The surface this nanobody covered on its target, a DUF1413 domain-containing protein from Pseudomonadota, ran from the end of a helix through a loop and a short strand, and took in a C-terminal tail rich in arginine, aspartate and glycine. The structures were computed rather than measured, so every effect on binding is a prediction.

Target sequence: MDQVLQSRLQKTLSERPPGLFHFPEVYGRGWSGLYIGDRVKLGNDFLRLVRQGRFEGVEDTGDKKRGGRLYRKVRGRRDRDGAG

Starting nanobody: DVQLVESGGGLVQPGGSLRLSCAASGFTFSQYPMGWFRQAPGKEREFIGAINPYNGFTYYADSEQGRFTISRDNSKNTLYLQMNSLRPEDTAVYYCAKFEYWSYSPRRYRENAYWGQGTLVTVSS

Predicted starting complex, target first:
Amino acid sequence: MDQVLQSRLQKTLSERPPGLFHFPEVYGRGWSGLYIGDRVKLGNDFLRLVRQGRFEGVEDTGDKKRGGRLYRKVRGRRDRDGAG
Amino acid sequence: DVQLVESGGGLVQPGGSLRLSCAASGFTFSQYPMGWFRQAPGKEREFIGAINPYNGFTYYADSEQGRFTISRDNSKNTLYLQMNSLRPEDTAVYYCAKFEYWSYSPRRYRENAYWGQGTLVTVSS
């Protein structure tokens, strides 16, 4: 997943209220125009980046529902220290 | 092979402070969530908190009362737990843990942890 798309996703996710979502909802416009193989690759990339903690307040729920894997945007974090 | 070696435990009086260290090897330290659990006698292991490998943010258990601070030093492959205002109920074996995935779920951390051997902290007058 390229840096331009990652930055767009970060902005979109930062603006969402807390709650459950599927990746296509956050990817937004142009999703239906992608080839199925590209959608699968992007979905797998997003899962990997979420699991690495790359998107603030976003976690993999571990569940799959109608529409694919469920993610959660959580309410605030407890403590935010330092540059690692 | 993943190795986590905790140190810095010992006897401390109530109200005191202690800093635990966890030396990590066998993996790319900077790429993985890390954190701490503790286990008091006769109890299950209790999640304390985790630190995000990307941006350094910390997620603490809901029961945590602001007395503990998790930090990491990627240049030394070392995770820390600073414990202040210690109480007798903080007496436990403290475990360093490596996690596969970042999460906001103590249960998922417990299920996916690679554990150190632990270091004993005793808080007693």

Numbering is sequential along each chain, not an antibody scheme. At the start, the binder's CDR3 met target Arg51 through Tyr101 and Trp102, and target Glu59 through Ser103 and Tyr104. In CDR2, Asn52 and Tyr54 touched target Gly53 and Arg54, while binder Phe57 and framework Asp62 faced the tail. Each candidate was built on the best design so far, called the reference.

## Candidate 1

The predicted interface of S105D+R107K+R110A was likely worse than that of the starting design. Of these CDR3 positions, only 105 grazed the target, at Glu59. An aspartate there may have been repelled, but binder Tyr54 and Arg108 gained hydrogen bonds, so the contacts did not readily explain the loss.

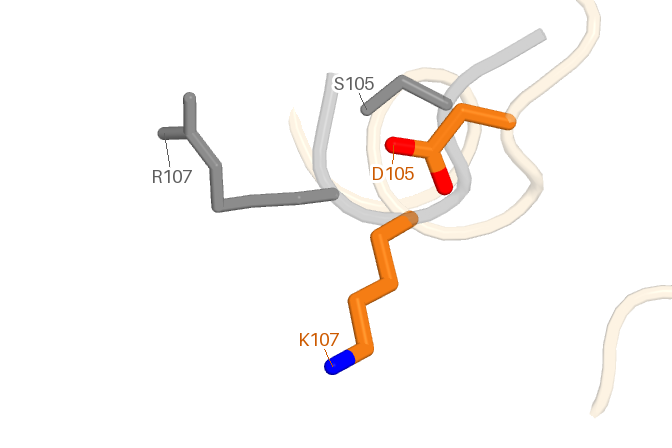
S105D and R107K, with old side chains gray and new ones orange; target residues, blue in close-ups, are too distant to appear here. The close-ups each come from a single predicted structure, whose polar contacts are dashed; only those that persist from model to model count as bonds in the text.

## Candidate 2

In the model, F57M+E100R may well have bound more tightly, and it became the reference. In CDR2, Phe57 had rested against target Arg77 and Arg80, whereas the flexible methionine lay against Asp81. CDR3 position 100 lost its marginal contact with target Arg51. Neither difference clearly accounted for the gain.

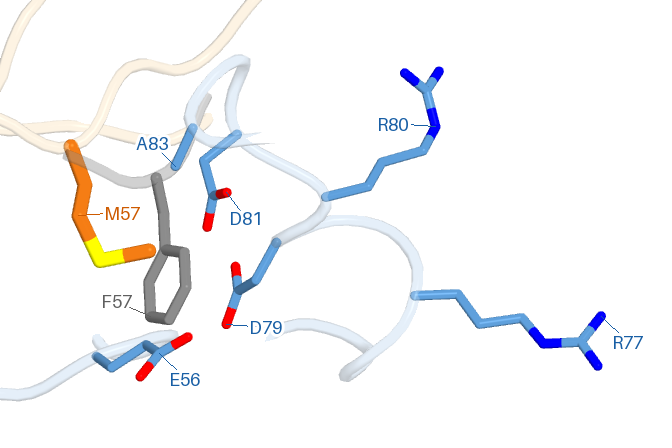
F57M among target Glu56, Arg77, Arg80 and Asp81.

## Candidate 3

Y59F+Y104S brought a large predicted loss of binding, with no reliable placement on the target. Binder Tyr59 had only brushed target Arg78, but Tyr104 had covered target Gly57, Glu59, Val74 and Asp79 and hydrogen-bonded to the Gly57 backbone. Serine is too small to fill that space, making it the likelier cause.

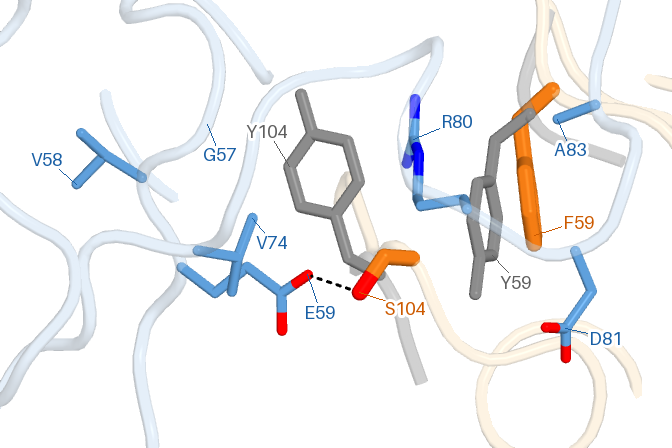
Y104S and Y59F with target Gly57, Glu59, Val74 and Arg80.

## Candidate 4

The computed affinity of M57R+W102F+Y104L fell steeply, and the binding geometry became uncertain. Binder Trp102 had lain on target Gly53 and shared a main-chain hydrogen bond with Arg51. Shrinking it along with Tyr104 may have loosened CDR3, although replacing Met57 beside target Asp81 could also have contributed.

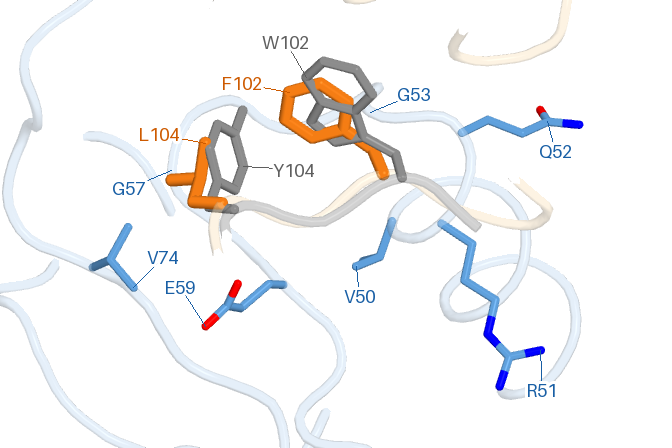
Y104L and W102F with target Arg51, Gly53, Gly57 and Val74.

## Candidate 5

The modelled interface of Y59F+R108K was likely on a par with the reference, which was kept. CDR3 Arg108 had hydrogen-bonded to the backbone of target Thr61. In a shifted pose, lysine reached the Asp60 backbone too but came near target Arg72, perhaps offsetting the benefit. Binder position 59 lost its faint contact with the tail.

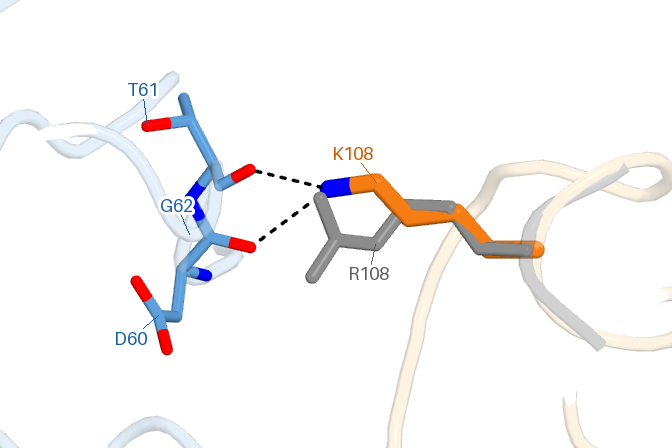
R108K beside target Asp60, Thr61 and Gly62.

## Candidate 6

T58I+Y59R may well have tightened binding, by the prediction, and both changes were carried forward. The old CDR2 residues had only skimmed the tail. Now Ile58 lay against target Gly82 and made a main-chain hydrogen bond with Arg80, while binder Arg59 formed a salt bridge with target Asp79. Together these apparently outweighed the cost of resting Arg59 against the target's like-charged Arg77.

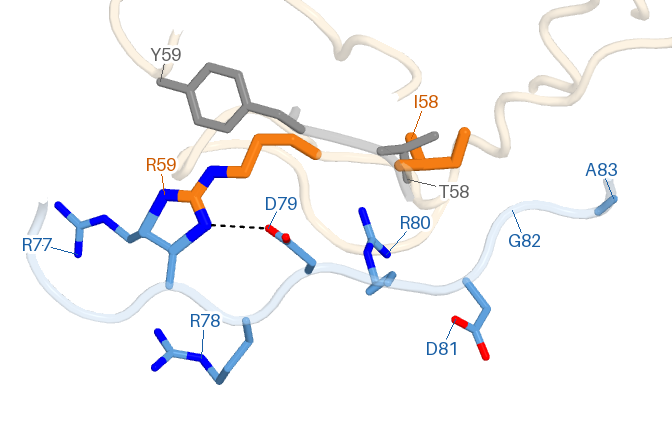
T58I and Y59R along the target tail from Arg77 to Ala83.

## Candidate 7

The predicted outcome of I58E+W102A was a severe loss of binding. No dependable complex emerged. Alanine removed the indole from a residue that had covered target Gly53, and glutamate put a charge where isoleucine had met target Gly82, so both binder loops may have lost purchase together.

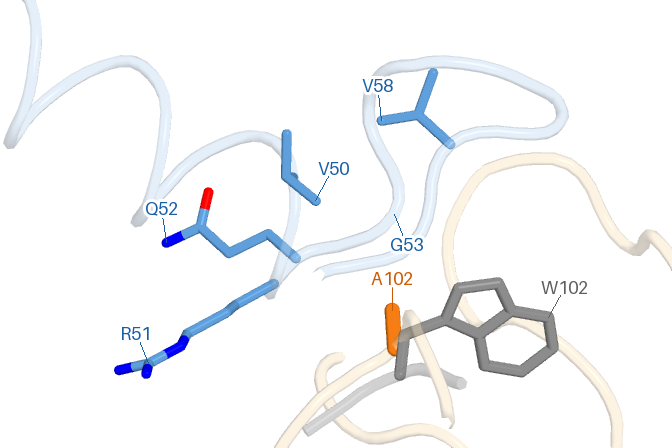
W102A near target Arg51, Gln52 and Gly53.

## Candidate 8

Expected affinity was maintained with M57N+R108Q, and the reference stood. Binder Asn57 gave up methionine's contacts with target Arg80 and Asp81, and Gln108 lost arginine's hydrogen bond to the target Asp60 backbone. Either these mattered little, or their loss was balanced as binder Arg59 moved its charge away from target Arg77.

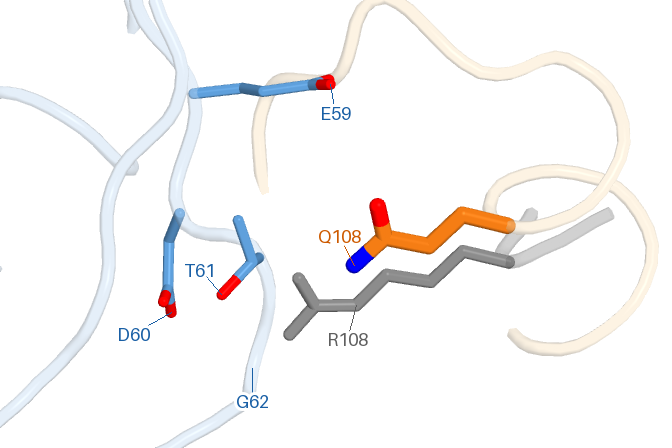
R108Q beside target Glu59, Asp60 and Thr61.

## Candidate 9

The computed interface of Y54L+Y101D+R108N was likely far poorer than the reference's, and its arrangement was unresolved. Binder Tyr54 had engaged target Gln52 and Arg54, and Tyr101 had engaged target Arg51. Tyrosine suits arginine, offering both a flat face and a hydrogen-bonding hydroxyl. Losing those pairings probably mattered more than losing binder Arg108, whose replacement had been tolerated before.

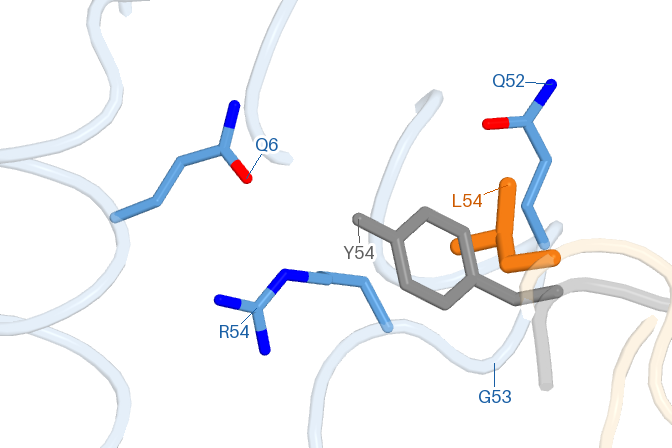
Y54L with target Gln6, Gln52, Gly53 and Arg54.

## Candidate 10

As modelled, W102H+Y104I may well have bound much less tightly. It could not be placed with confidence. Histidine offered a smaller, more polar ring to target Gly53, and isoleucine had no hydroxyl for the target Gly57 backbone; either could have unsettled CDR3.

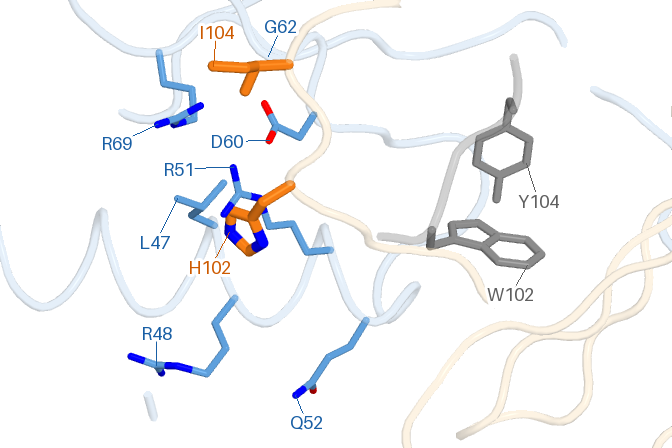
Y104I and W102H laid onto the earlier design's pose, with target Leu47, Arg48, Arg51 and Asp60.

## Candidate 11

M57G+I58D led to a large loss of predicted binding. The new glycine no longer touched target Arg80 or Asp81, and the aspartate merely grazed Arg78, without isoleucine's main-chain bond. The pose moved, and binder Asp62 lost its salt bridge to target Arg77, suggesting a broadly weakened hold on the tail.

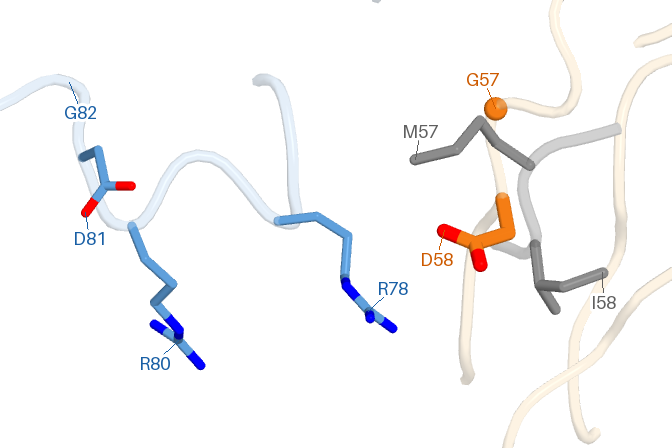
I58D and M57G with target Arg78, Arg80, Asp81 and Gly82.

## Candidate 12

Modelled affinity dropped sharply with Y54D+I58D. Both aspartates found salt bridges, to target Arg54 and Arg80 respectively, but the old residues' main-chain hydrogen bonds disappeared as the binder shifted. Exposed ion pairs compete with water and probably made poor substitutes for that close fit.

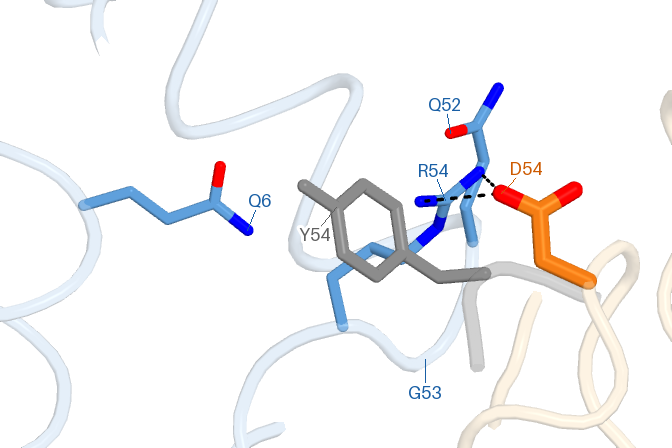
Y54D beside target Gln52, Gly53 and Arg54.

## Candidate 13

The predicted interface of R59E+S103H was likely much worse than the reference's. The new glutamate paired with target Arg77 and Arg80, yet neighbouring binder Ile58 lost its hold on target Arg80 and Gly82. In CDR3, histidine failed to reproduce serine's hydrogen bond to target Glu59. The damage could have come from either loop.

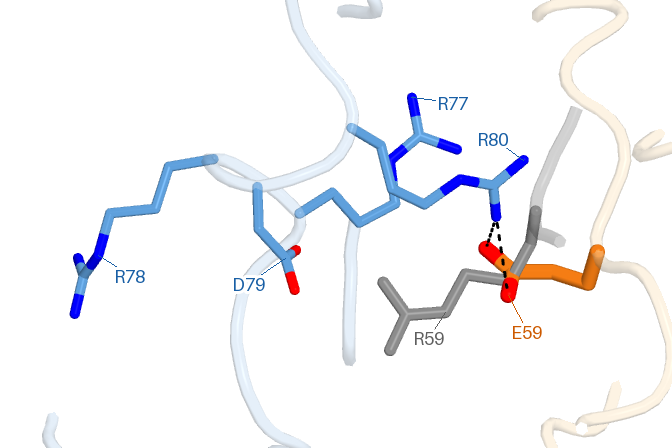
R59E with target Arg77, Arg78, Asp79 and Arg80.

## Candidate 14

R59E+Y104R may well have bound far more weakly in the calculation, which gave no trustworthy pose. The charge reversal removed the partner of target Asp79. Arginine at binder position 104, despite nearby target Glu59, was presumably a poor match for the Gly57, Val58 and Val74 patch that tyrosine had covered.

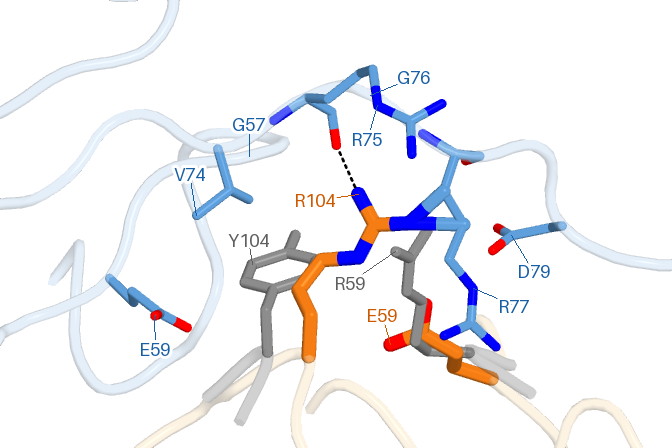
Y104R and R59E with target Gly57, Glu59, Val74, Arg77 and Asp79.

## Candidate 15

The computed result of R59Y+W102F+Y104L was a heavy loss of binding, again without a settled pose. The binder gave up the charge that had paired with target Asp79. It also shared W102F+Y104L with candidate 4, casting suspicion on that CDR3 pair without separating its members.

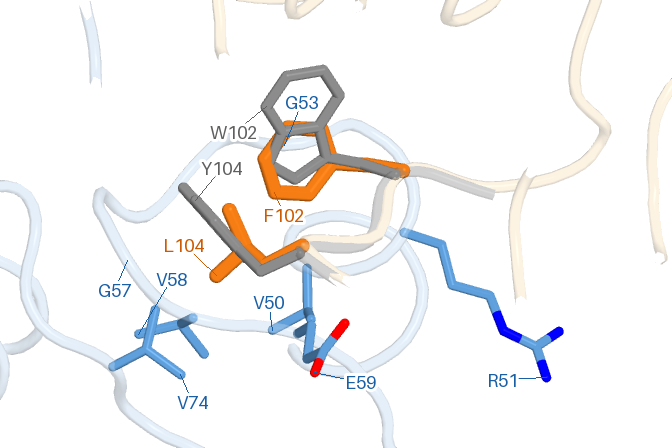
Y104L and W102F with target Arg51, Gly53, Val58 and Val74.

## Candidate 16

Predicted affinity decreased with R59E+S103H+Y104V. In a shifted pose, the glutamate paired with target Arg75 and the histidine only brushed target Glu59. Valine kept contact with target Gly57, Glu59 and Val74, and the main-chain bond to Glu59, but lost tyrosine's bond to Gly57. The setback was milder than with R59E+S103H alone, so tyrosine was evidently not essential in every setting.

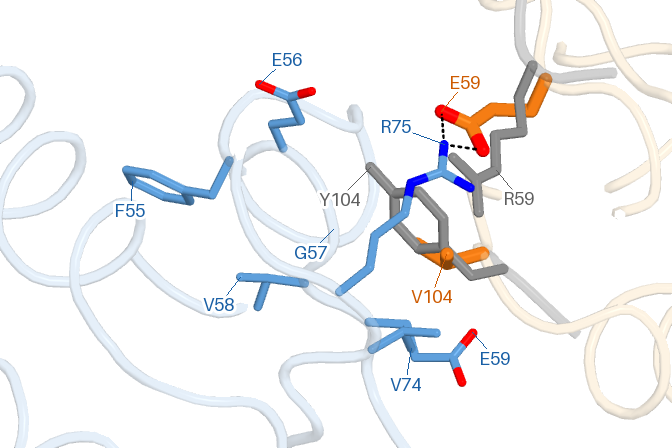
Y104V and R59E with target Gly57, Glu59, Val74 and Arg75.

## Candidate 17

The modelled interface of M57Y+W102M+Y109L was likely better, and this became the reference. Where Met57 had touched target Arg80 and Asp81, tyrosine spanned Glu56, Arg77, Gly82 and Ala83, bridging loop and tail. The pose shifted: binder Asn52 and Asn55 gained hydrogen bonds to target Glu56, and Ile58 switched its main-chain partner to target Gly82. Binder Met102 preserved tryptophan's contacts, and position 109 stayed off the interface. Tyr57 was thus a plausible source of the gain, though it was not tested alone.

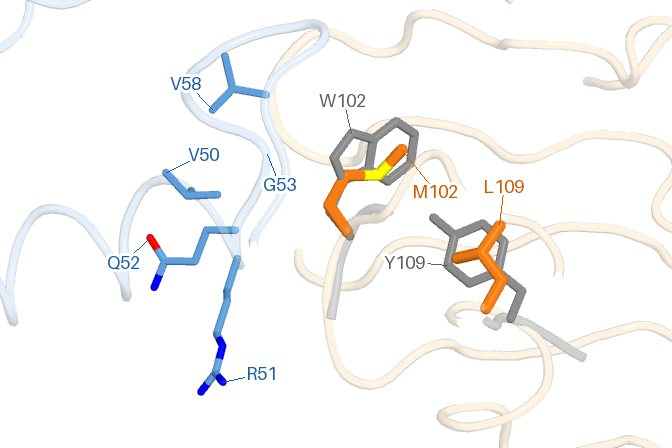
W102M and Y109L with target Arg51, Gln52 and Gly53.

## Candidate 18

By prediction, Y54W+R59D+Y104L may well have bound much less tightly, and no reliable pose was found. Binder Arg59 now paired with target Glu56, which aspartate would be expected to repel. Leucine could not supply Tyr104's hydrogen bond to that same glutamate, and bulkier tryptophan may have disturbed the fit against target Arg54.

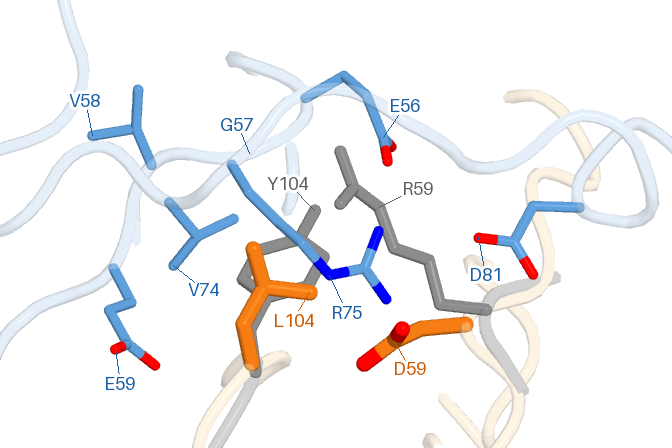
Y104L and R59D laid onto the earlier design's pose, with target Glu56, Gly57, Val74 and Arg75.

## Candidate 19

N52H+N55D produced a large predicted loss of binding and left the complex ill defined. Both binder asparagines had hydrogen-bonded to target Glu56, and Asn52 also to the target Gly53 backbone. Aspartate replaced a donor with a like charge, while histidine may have crowded the loop.

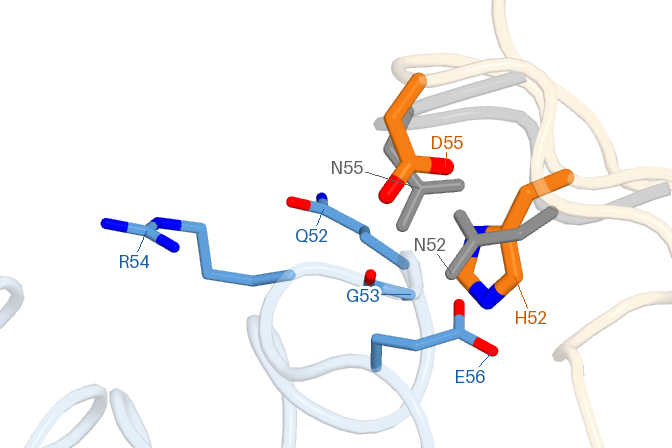
N52H and N55D laid onto the earlier design's pose, with target Gln52, Gly53, Arg54 and Glu56.

## The final design and the target's preferences

Candidate 17 was the best overall, carrying F57Y+T58I+Y59R+E100R+W102M+Y109L relative to the start. Its predicted binding was far better than the starting design's, and its interface was modelled with confidence.

Final sequence: DVQLVESGGGLVQPGGSLRLSCAASGFTFSQYPMGWFRQAPGKEREFIGAINPYNGYIRYADSEQGRFTISRDNSKNTLYLQMNSLRPEDTAVYYCAKFRYMSYSPRRLRENAYWGQGTLVTVSS

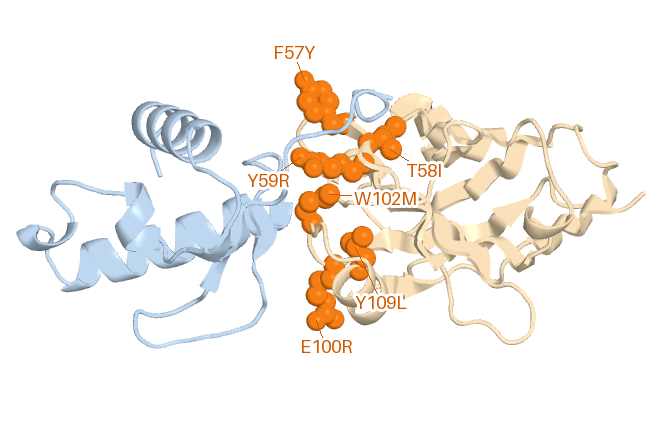
The final complex, with the target pale blue, the binder pale orange and side chains that differ from the start as orange spheres.

The predictions favored a CDR3 fitted closely to the target's helix end and strand. That meant Tyr101 against target Arg51, tryptophan or methionine at 102 over target Gly53, and a small hydrogen-bonding serine at 103 for target Glu59. Tyr104 covered the patch around target Val74, and among its replacements only valine appeared in a well-defined complex.

In CDR2, they favored Tyr54 against target Arg54, with neutral donors at 52 and 55 and arginine at 59 around target Glu56. Aromatic Tyr57 and nonpolar Ile58 held the tail, helped by main-chain hydrogen bonds and by salt bridges from framework Asp62 and Glu64 to target Arg75 and Arg80.

The predictions argued against replacing binder positions 102 and 104 together, and against adding acids simply because the target is rich in arginine. Changes always came in groups, which limited individual blame, but every candidate that introduced aspartate or glutamate fared worse, even when new salt bridges formed. Close packing and backbone hydrogen bonds appeared to be the features most worth preserving.